# Mutating a minibinder against anaphase-promoting complex subunit 10

The target was anaphase-promoting complex subunit 10 from Mesangiospermae.

Target sequence: MAESSEGEEEGKLVGGNQQLVVDDDLCEMAKKAAWSVSSCKPGNGVLSLRDDNLDTYWQSDGAQPHLVNIQFQKKVKLQLVVLYVDFKLDESYTPSKISIRAGDGFHNLKEIKAIELVKPAGWVYISLSGNDPRETFVNTFMLQIAILSNHLNGRDTHVRQIKVYGPRPNPIPHQAFQFTSREFITYSTVR

Starting binder sequence: SEETIEEKIERLAKNDENLEELKKDPDFKEALKNYIEGAELSEDEEFQKLAKELKEIYKKLSQ

Backbone model:
């Protein structure tokens, strides 16, 4: 078994005061995607969402809703979105309502998740699911994260990092049969 | 029925012919610039190719 763990999950995050904790069975999906924002101040653009530096931020410069678009060339399974936002640092630029949409492109996006944040303080974890409540992922070409409003009625928004994860495409050799005794697994705990 | 700026970018990315009315909208130019920047950051070759094509269009908008 190769020892490669230290550099893969958390990487080299700089800044912030909260560790990002993500299950080992999730894989970051960002490198093959095209990321865009609806507006930004120069120097505070889309790169600040992906630079692993929690001291930088994307700052919008336009009308609400403020949009982050993440497009893939083929359908992917997406399971988790995390955002770094901090009311103590960003005050009226801090997102308060977020709509996450998925679809084939801009023309047919549909909301798959709506979240309200109350004075967030670091990483916000947003689980994605499809139409089947047992599925813990959405299968999509495009994900859109829309900042609908900010705290304190602020117009423009700050987001300091966004990461998207999907299930790791690793085939499981037959070990799954070794772990399961069935008598202690309840179906009500599986989403 | 109103087409969003994002939908206009999508048409442009698909080589839609109705580009001339878009050239005069400064909000479209800025949004297109942001879209190109994001496509350039992708490791995907098709997004890289798209970014190069859209850069040429963006230059024309800046004349």
């Amino acid at each position: 078994m190769a020892e490669s763990s230290e550099g893969e999950e958390e990487g080299k995050l700089v800044g912030g005061n909260q560790q990002l904790v993500v299950d080992d069975d999730l894989c970051e999906m960002a490198k093959k995607a095209a990321w865009s924002v609806s507006s930004c101040k120069p120097g505070n653009g889309v790169l600040s969402l992906r630079d692993d530096n929690l001291d930088t931020y994307w700052q919008s410069d336009g009308a609400q809703p403020h949009l982050v678009n993440i497009q893939f060339q083929k359908k992917v399974k997406l399971q988790l979105v995390v955002l770094y936002v901090d009311f103590k640092l960003d005050e009226s630029y801090t997102p308060s309502k977020i709509s996450i949409r998925a679809g084939d492109g801009f023309h047919n996006l549909k909301e798959i998740k709506a979240i309200e944040l109350v004075k967030p303080a670091g990483w916000v974890y947003i689980s994605l699911s499809g139409n089947d409540p047992r599925e813990t992922f959405v299968n999509t070409f495009m994900l859109q994260i829309a900042i609908l409003s900010n705290h304190l009625n602020g117009r423009d928004t700050h987001v300091r990092q966004i990461k998207v994860y999907g299930p790791r495409p690793n085939p499981i050799p037959h070990q799954a049969f070794q772990f399961t005794s069935r008598e202690f697994i309840t179906y009500s705990t599986v989403r | 029925s109103e087409e969003t700026i994002e939908e206009k970018i999508e048409r442009l990315a698909k080589n839609d012919e109705n580009l001339e009315e878009l050239k005069k909208d400064p909000d479209f130019k800025e949004a297109l610039k942001n879209y190109i920047e994001g496509a350039e950051l992708s490791e995907d070759e098709e997004f890289q190719k798209l970014a190069k094509e859209l850069k040429e269009i963006y230059k024309k908008l800046s004349q």

Every structure and binding outcome here was computed, not measured.

1. The binder mutant p.Asp16Glu was predicted to bind more weakly than the starting design, which served as the reference. Asp16 sat in a binder loop and had no lasting contact with the target. Glutamate kept the charge and added a methylene group, yet the mutant could not be placed reliably on the target. The contacts did not explain why.

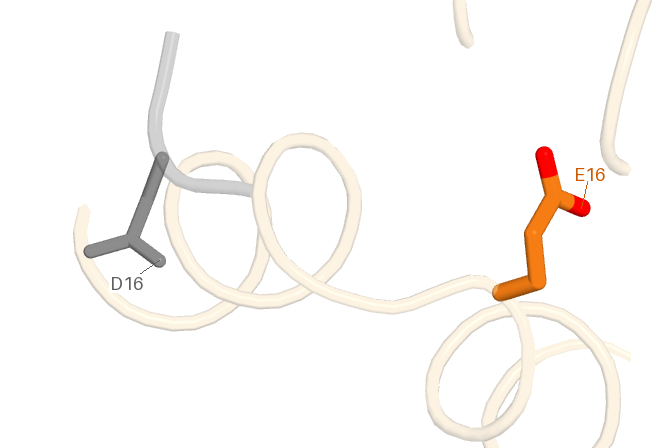
The p.Asp16Glu mutant laid onto the reference pose, with the old side chain gray and the new one orange; target residues, blue in the close-ups, are too distant to appear here. In every panel, a dashed line is a polar contact in that particular model; some don't hold up in repeat predictions, and the text doesn't count them.

2. With p.Phe47Leu, in helix 4, predicted binding was reduced. The binder's phenylalanine had rested against target Ala33, Ala34, Gln71, Phe72 and Gln73, whereas the mutant had no dependable binding mode. Leucine is also hydrophobic, so this patch probably needed the size or flat face of the ring as well.

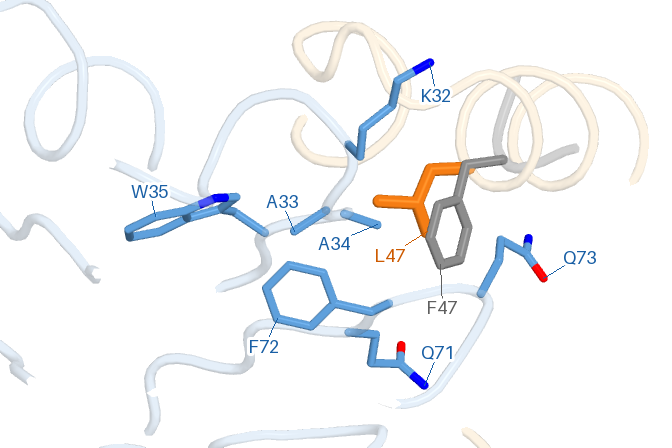
The p.Phe47Leu mutant on the reference pose, with target Lys32 to Trp35 and Gln71 to Gln73.

3. The helix 1 mutation p.Glu10His made the design less likely to bind, by the model. Binder Glu10 had lain against target Gly105, Phe106 and His107, hydrogen bonding to the backbone of Phe106 and His107 and to the His107 side chain. With histidine, the complex became uncertain. A carboxylate can accept several hydrogen bonds at once, an arrangement that an imidazole ring probably could not reproduce.

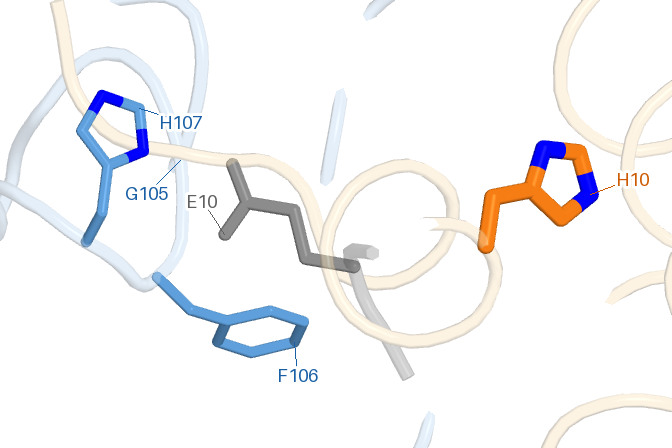
The p.Glu10His mutant on the reference pose, beside target Gly105, Phe106 and His107.

4. Predicted binding fell with p.Glu37Asn, in helix 3. Binder Glu37 had no persistent partner on the target, and the mutant gave no trustworthy pose, so no particular contact accounted for the result. Asparagine favors helices less than glutamate does, which may have contributed.

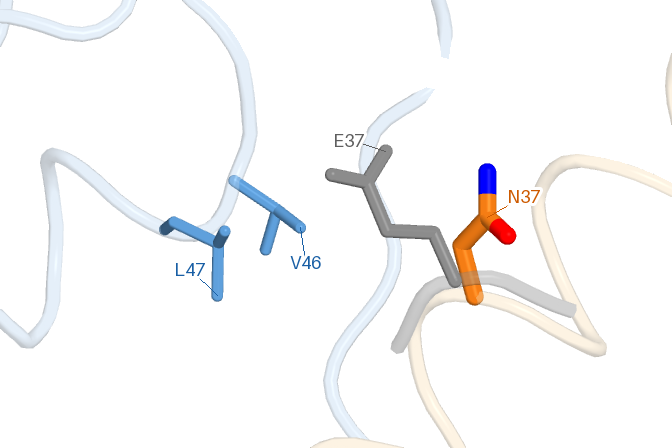
The p.Glu37Asn mutation, with target Val46 and Leu47.

5. At the same position, p.Glu37Tyr was predicted to bind more weakly than the reference. The aromatic ring offered more surface for packing, but the binder's placement was unresolved. Both replacements removed a negative charge and a good helix former, so either property might have mattered even without direct contact.

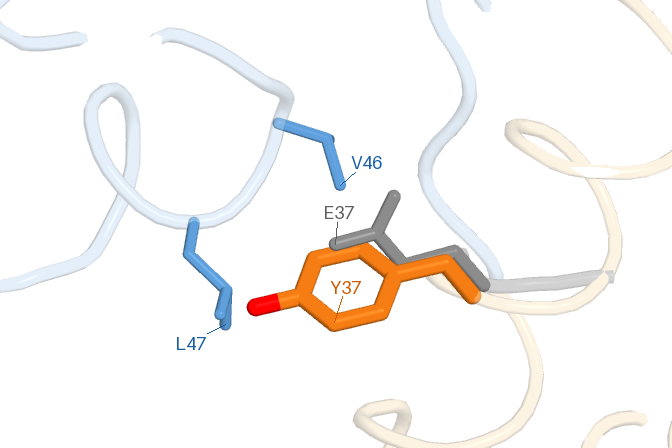
The p.Glu37Tyr mutant on the reference pose, near target Val46 and Leu47.

6. The mutation p.Ser42Trp, in the loop between helices 3 and 4, reduced predicted binding. The binder's serine had hydrogen bonded to the backbone of target Lys32 and Ala33 while touching Ala34. No convincing complex emerged with tryptophan, which lacked the hydroxyl and was probably too bulky to sit so near the target's main chain.

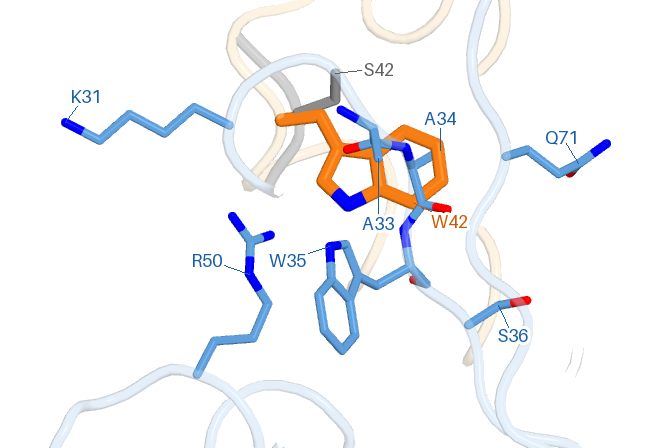
The p.Ser42Trp mutant on the reference pose, with target residues including Lys31, Ala33, Ala34 and Trp35.

7. By the model, p.Phe47Glu was less likely to bind. It removed the binder ring that had covered target Ala33, Ala34 and Gln71 to Gln73, and left no reliable pose. Burying a charge there would probably be costly, but the leucine result suggested that losing the ring was itself a problem.

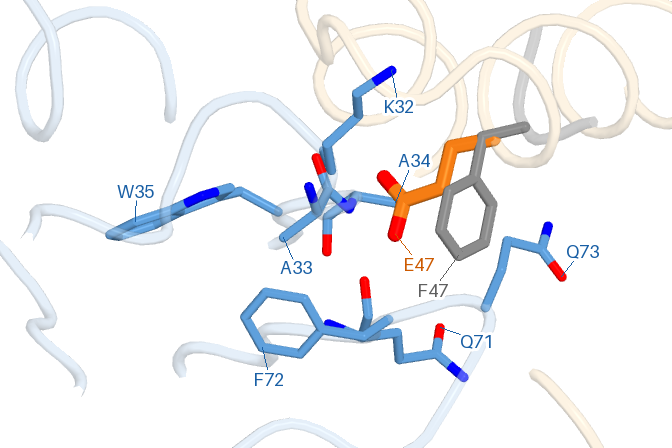
The p.Phe47Glu mutant on the reference pose, with target Lys32 to Trp35 and Gln71 to Gln73.

8. Weaker binding was predicted for p.Gly38Asn, in helix 3. Binder Gly38 had only grazed target Ala34 and Trp35, and the mutant found no well-defined position. Glycine's lack of a side chain may have let the helix approach this target strand closely.

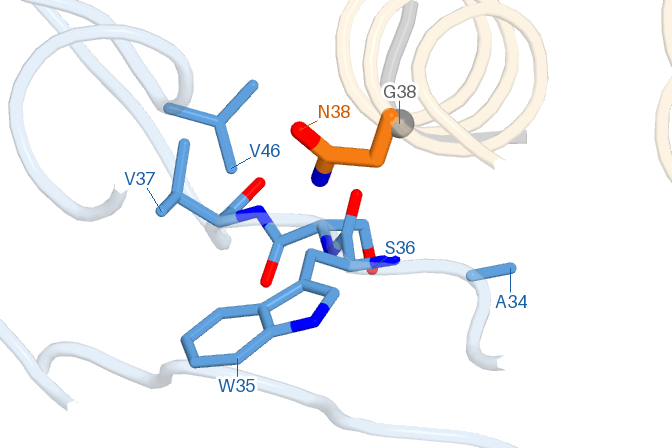
The p.Gly38Asn mutant on the reference pose, with target Ala34 to Val37 and Val46.

9. A turn earlier in helix 3, p.Asn34Ile lowered predicted binding. The binder's asparagine had leaned on target Val37. Although isoleucine might seem a natural partner for valine, the mutant could not be positioned with confidence. Its branched, nonpolar side chain may have been a poor match for a site bordered by target Ser38 and Ser39.

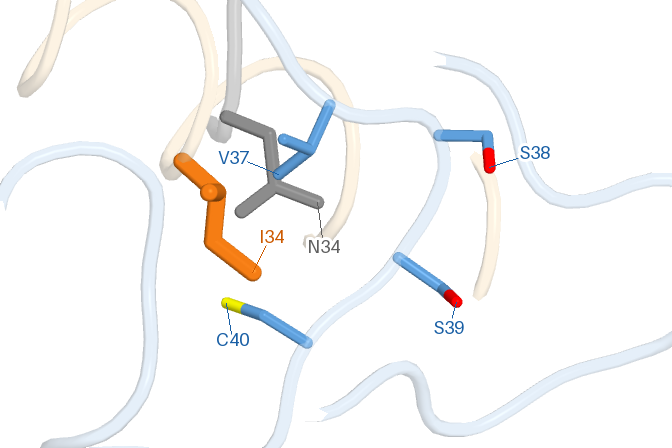
The p.Asn34Ile mutant on the reference pose, beside target Val37, Ser38, Ser39 and Cys40.

10. The loop mutant p.Asn15Gly was predicted to bind far more tightly and became the reference. Neither asparagine nor glycine engaged the target consistently, and elsewhere binder Asn34 lost its packing against target Val37, so the contacts did not explain the gain. Glycine can adopt backbone angles that strain other residues, and it may have helped the loop arrange the binder's helices.

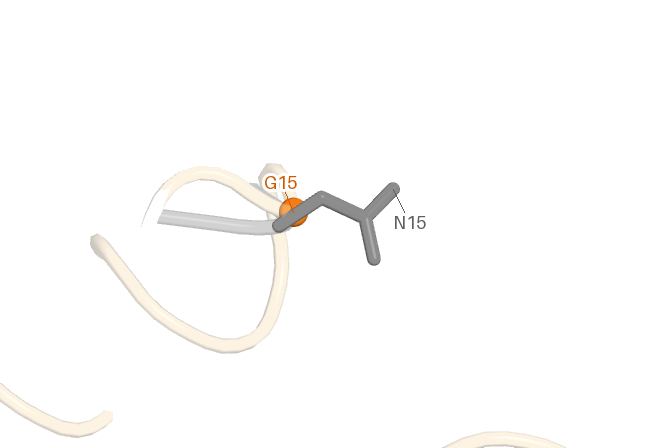
The p.Asn15Gly mutation, with no target residue near enough to draw.

11. Adding p.Ala31Lys to the Gly15 reference greatly reduced predicted binding. Ala31, in binder helix 3, had made no steady contact, and the lysine merely brushed target Ser38. Meanwhile, binder Glu6 lost contact with target Leu67, and binder Glu10 lost its packing on target Gly105 and its hydrogen bond to the His107 backbone. The long, charged side chain may have disturbed the seating of helix 1.

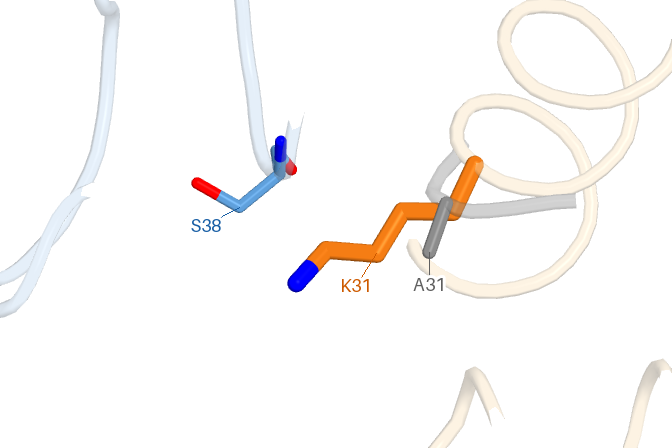
The p.Ala31Lys mutation, with target Ser38.

12. The p.Ser42Glu mutant was less likely to bind than the reference, according to the model. Serine's hydrogen bonds to the backbone of target Lys32 and Ala33 disappeared, and the binder took a different pose, in which Glu42 formed a salt bridge with target Lys119 and touched Leu152. Together with the tryptophan result, this suggested that the original site suited a small hydrogen bond donor.

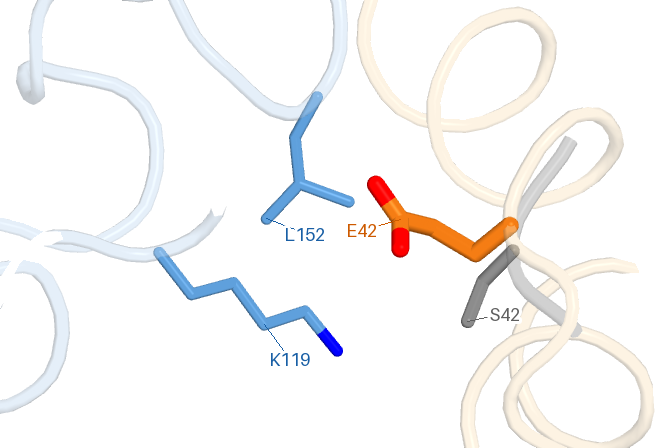
The p.Ser42Glu mutation, with the reference binder laid onto the mutant's pose beside target Lys119 and Leu152.

13. Much weaker binding was predicted for p.Glu7Asp, in helix 1. In the reference, binder Glu7 lay against target Phe106 and His107, but with aspartate there was no credible bound arrangement. Since the charge was preserved, the likelier causes were aspartate's shorter reach or its lower preference for helices.

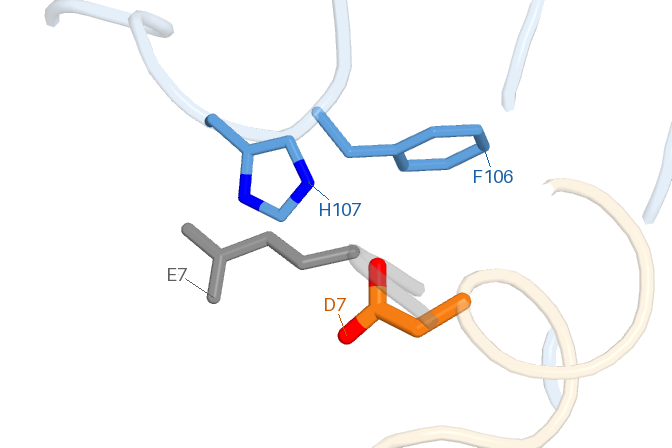
The p.Glu7Asp mutation, beside target Phe106 and His107.

14. With p.Gly38Met, predicted binding dropped sharply. The light touch of binder Gly38 on target Ala34 and Trp35 gave way to an uncertain complex. Polar asparagine and hydrophobic, helix-friendly methionine had both fared worse than glycine, which pointed to a shortage of room.

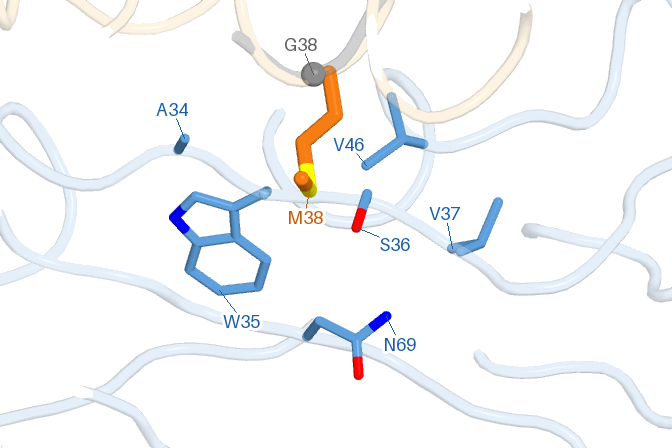
The p.Gly38Met mutant on the reference pose, with target Ala34 to Val37, Val46 and Asn69.

15. Next door in helix 3, p.Ala39Val improved predicted binding and joined Gly15 in a new reference. Alanine had only skimmed target Ala34 and Trp35, whereas valine packed against Ala34 and made a backbone-to-backbone hydrogen bond with Trp35. Its extra methyl groups plausibly seated the helix more snugly on this strand. Nearby, binder Asp44 gained packing and a hydrogen bond with target Gln73, while binder Glu46 lost contact with that residue. Binder Glu43 also gave up its packing and backbone hydrogen bond with target Lys31.

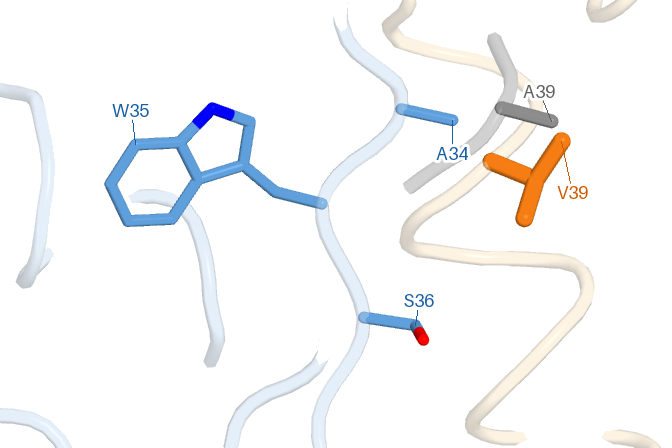
The p.Ala39Val mutation, with target Ala34, Trp35 and Ser36.

16. Made on the reference carrying Gly15 and Val39, p.Glu10Lys was predicted to bind far more weakly. Lysine kept none of glutamate's contacts with target Gly105, Phe106 and His107. Binder Glu6 also parted from target Leu67, and binder Tyr35 lost its hydrogen bond to target Gln71 and its packing on Phe106. New backbone hydrogen bonds from binder Gly38 and Glu43 to target Trp35 and Lys31, respectively, did not compensate, nor did binder Leu41 reaching target Arg50. As with histidine, the likely problem was the missing carboxylate.

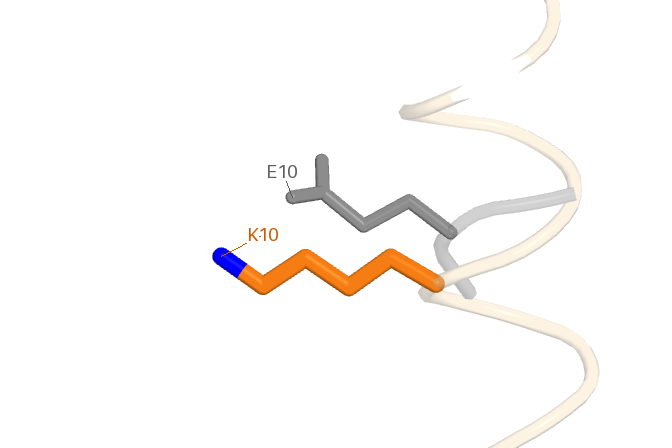
The p.Glu10Lys mutation, with the reference binder laid onto the mutant's pose and no target residue close enough to draw.

The best design overall carried p.Asn15Gly and p.Ala39Val. It was predicted to bind far more tightly than the starting design, and its interface was modelled with confidence.

Final binder sequence: SEETIEEKIERLAKGDENLEELKKDPDFKEALKNYIEGVELSEDEEFQKLAKELKEIYKKLSQ

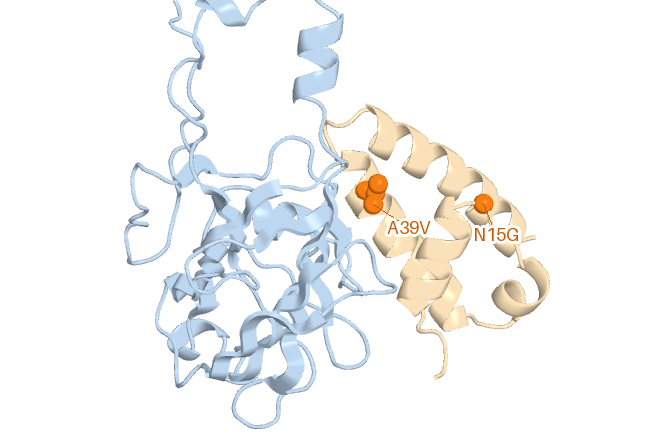
The whole final complex, with the target pale blue, the binder pale orange and the changes p.Asn15Gly and p.Ala39Val as orange spheres.

At the target's Gly105 to His107 loop, the predictions favored glutamates on binder helix 1: Glu10 to accept hydrogen bonds and Glu7 to reach Phe106 and His107. At target Ala34 and Gln71 to Gln73, they favored the aromatic ring of binder Phe47. Along target Ala33 to Trp35, they preferred a close fit from the binder, with no side chain at 38, a compact hydrophobic valine at 39 and a small hydrogen-bonding serine at 42. Binder Asn34, which hydrogen bonded to the backbone of target Ser38 in the final design, was preferred to isoleucine.

Other binder residues completed the interface but were never varied. Glu6 lay on target Leu67 and Phe106, Tyr35 on target Ser36 and Phe106 with a hydrogen bond to Gln71, Leu41 on target Leu47, and Asp44 on target Gln73.

The predictions argued against shortening binder Glu7, removing the carboxylate at 10 or the ring at 47, and adding bulk at 38 or 42. They were also sensitive to binder positions without steady target contact, where they favored Gly15, Asp16, Ala31 and Glu37 over the alternatives tried.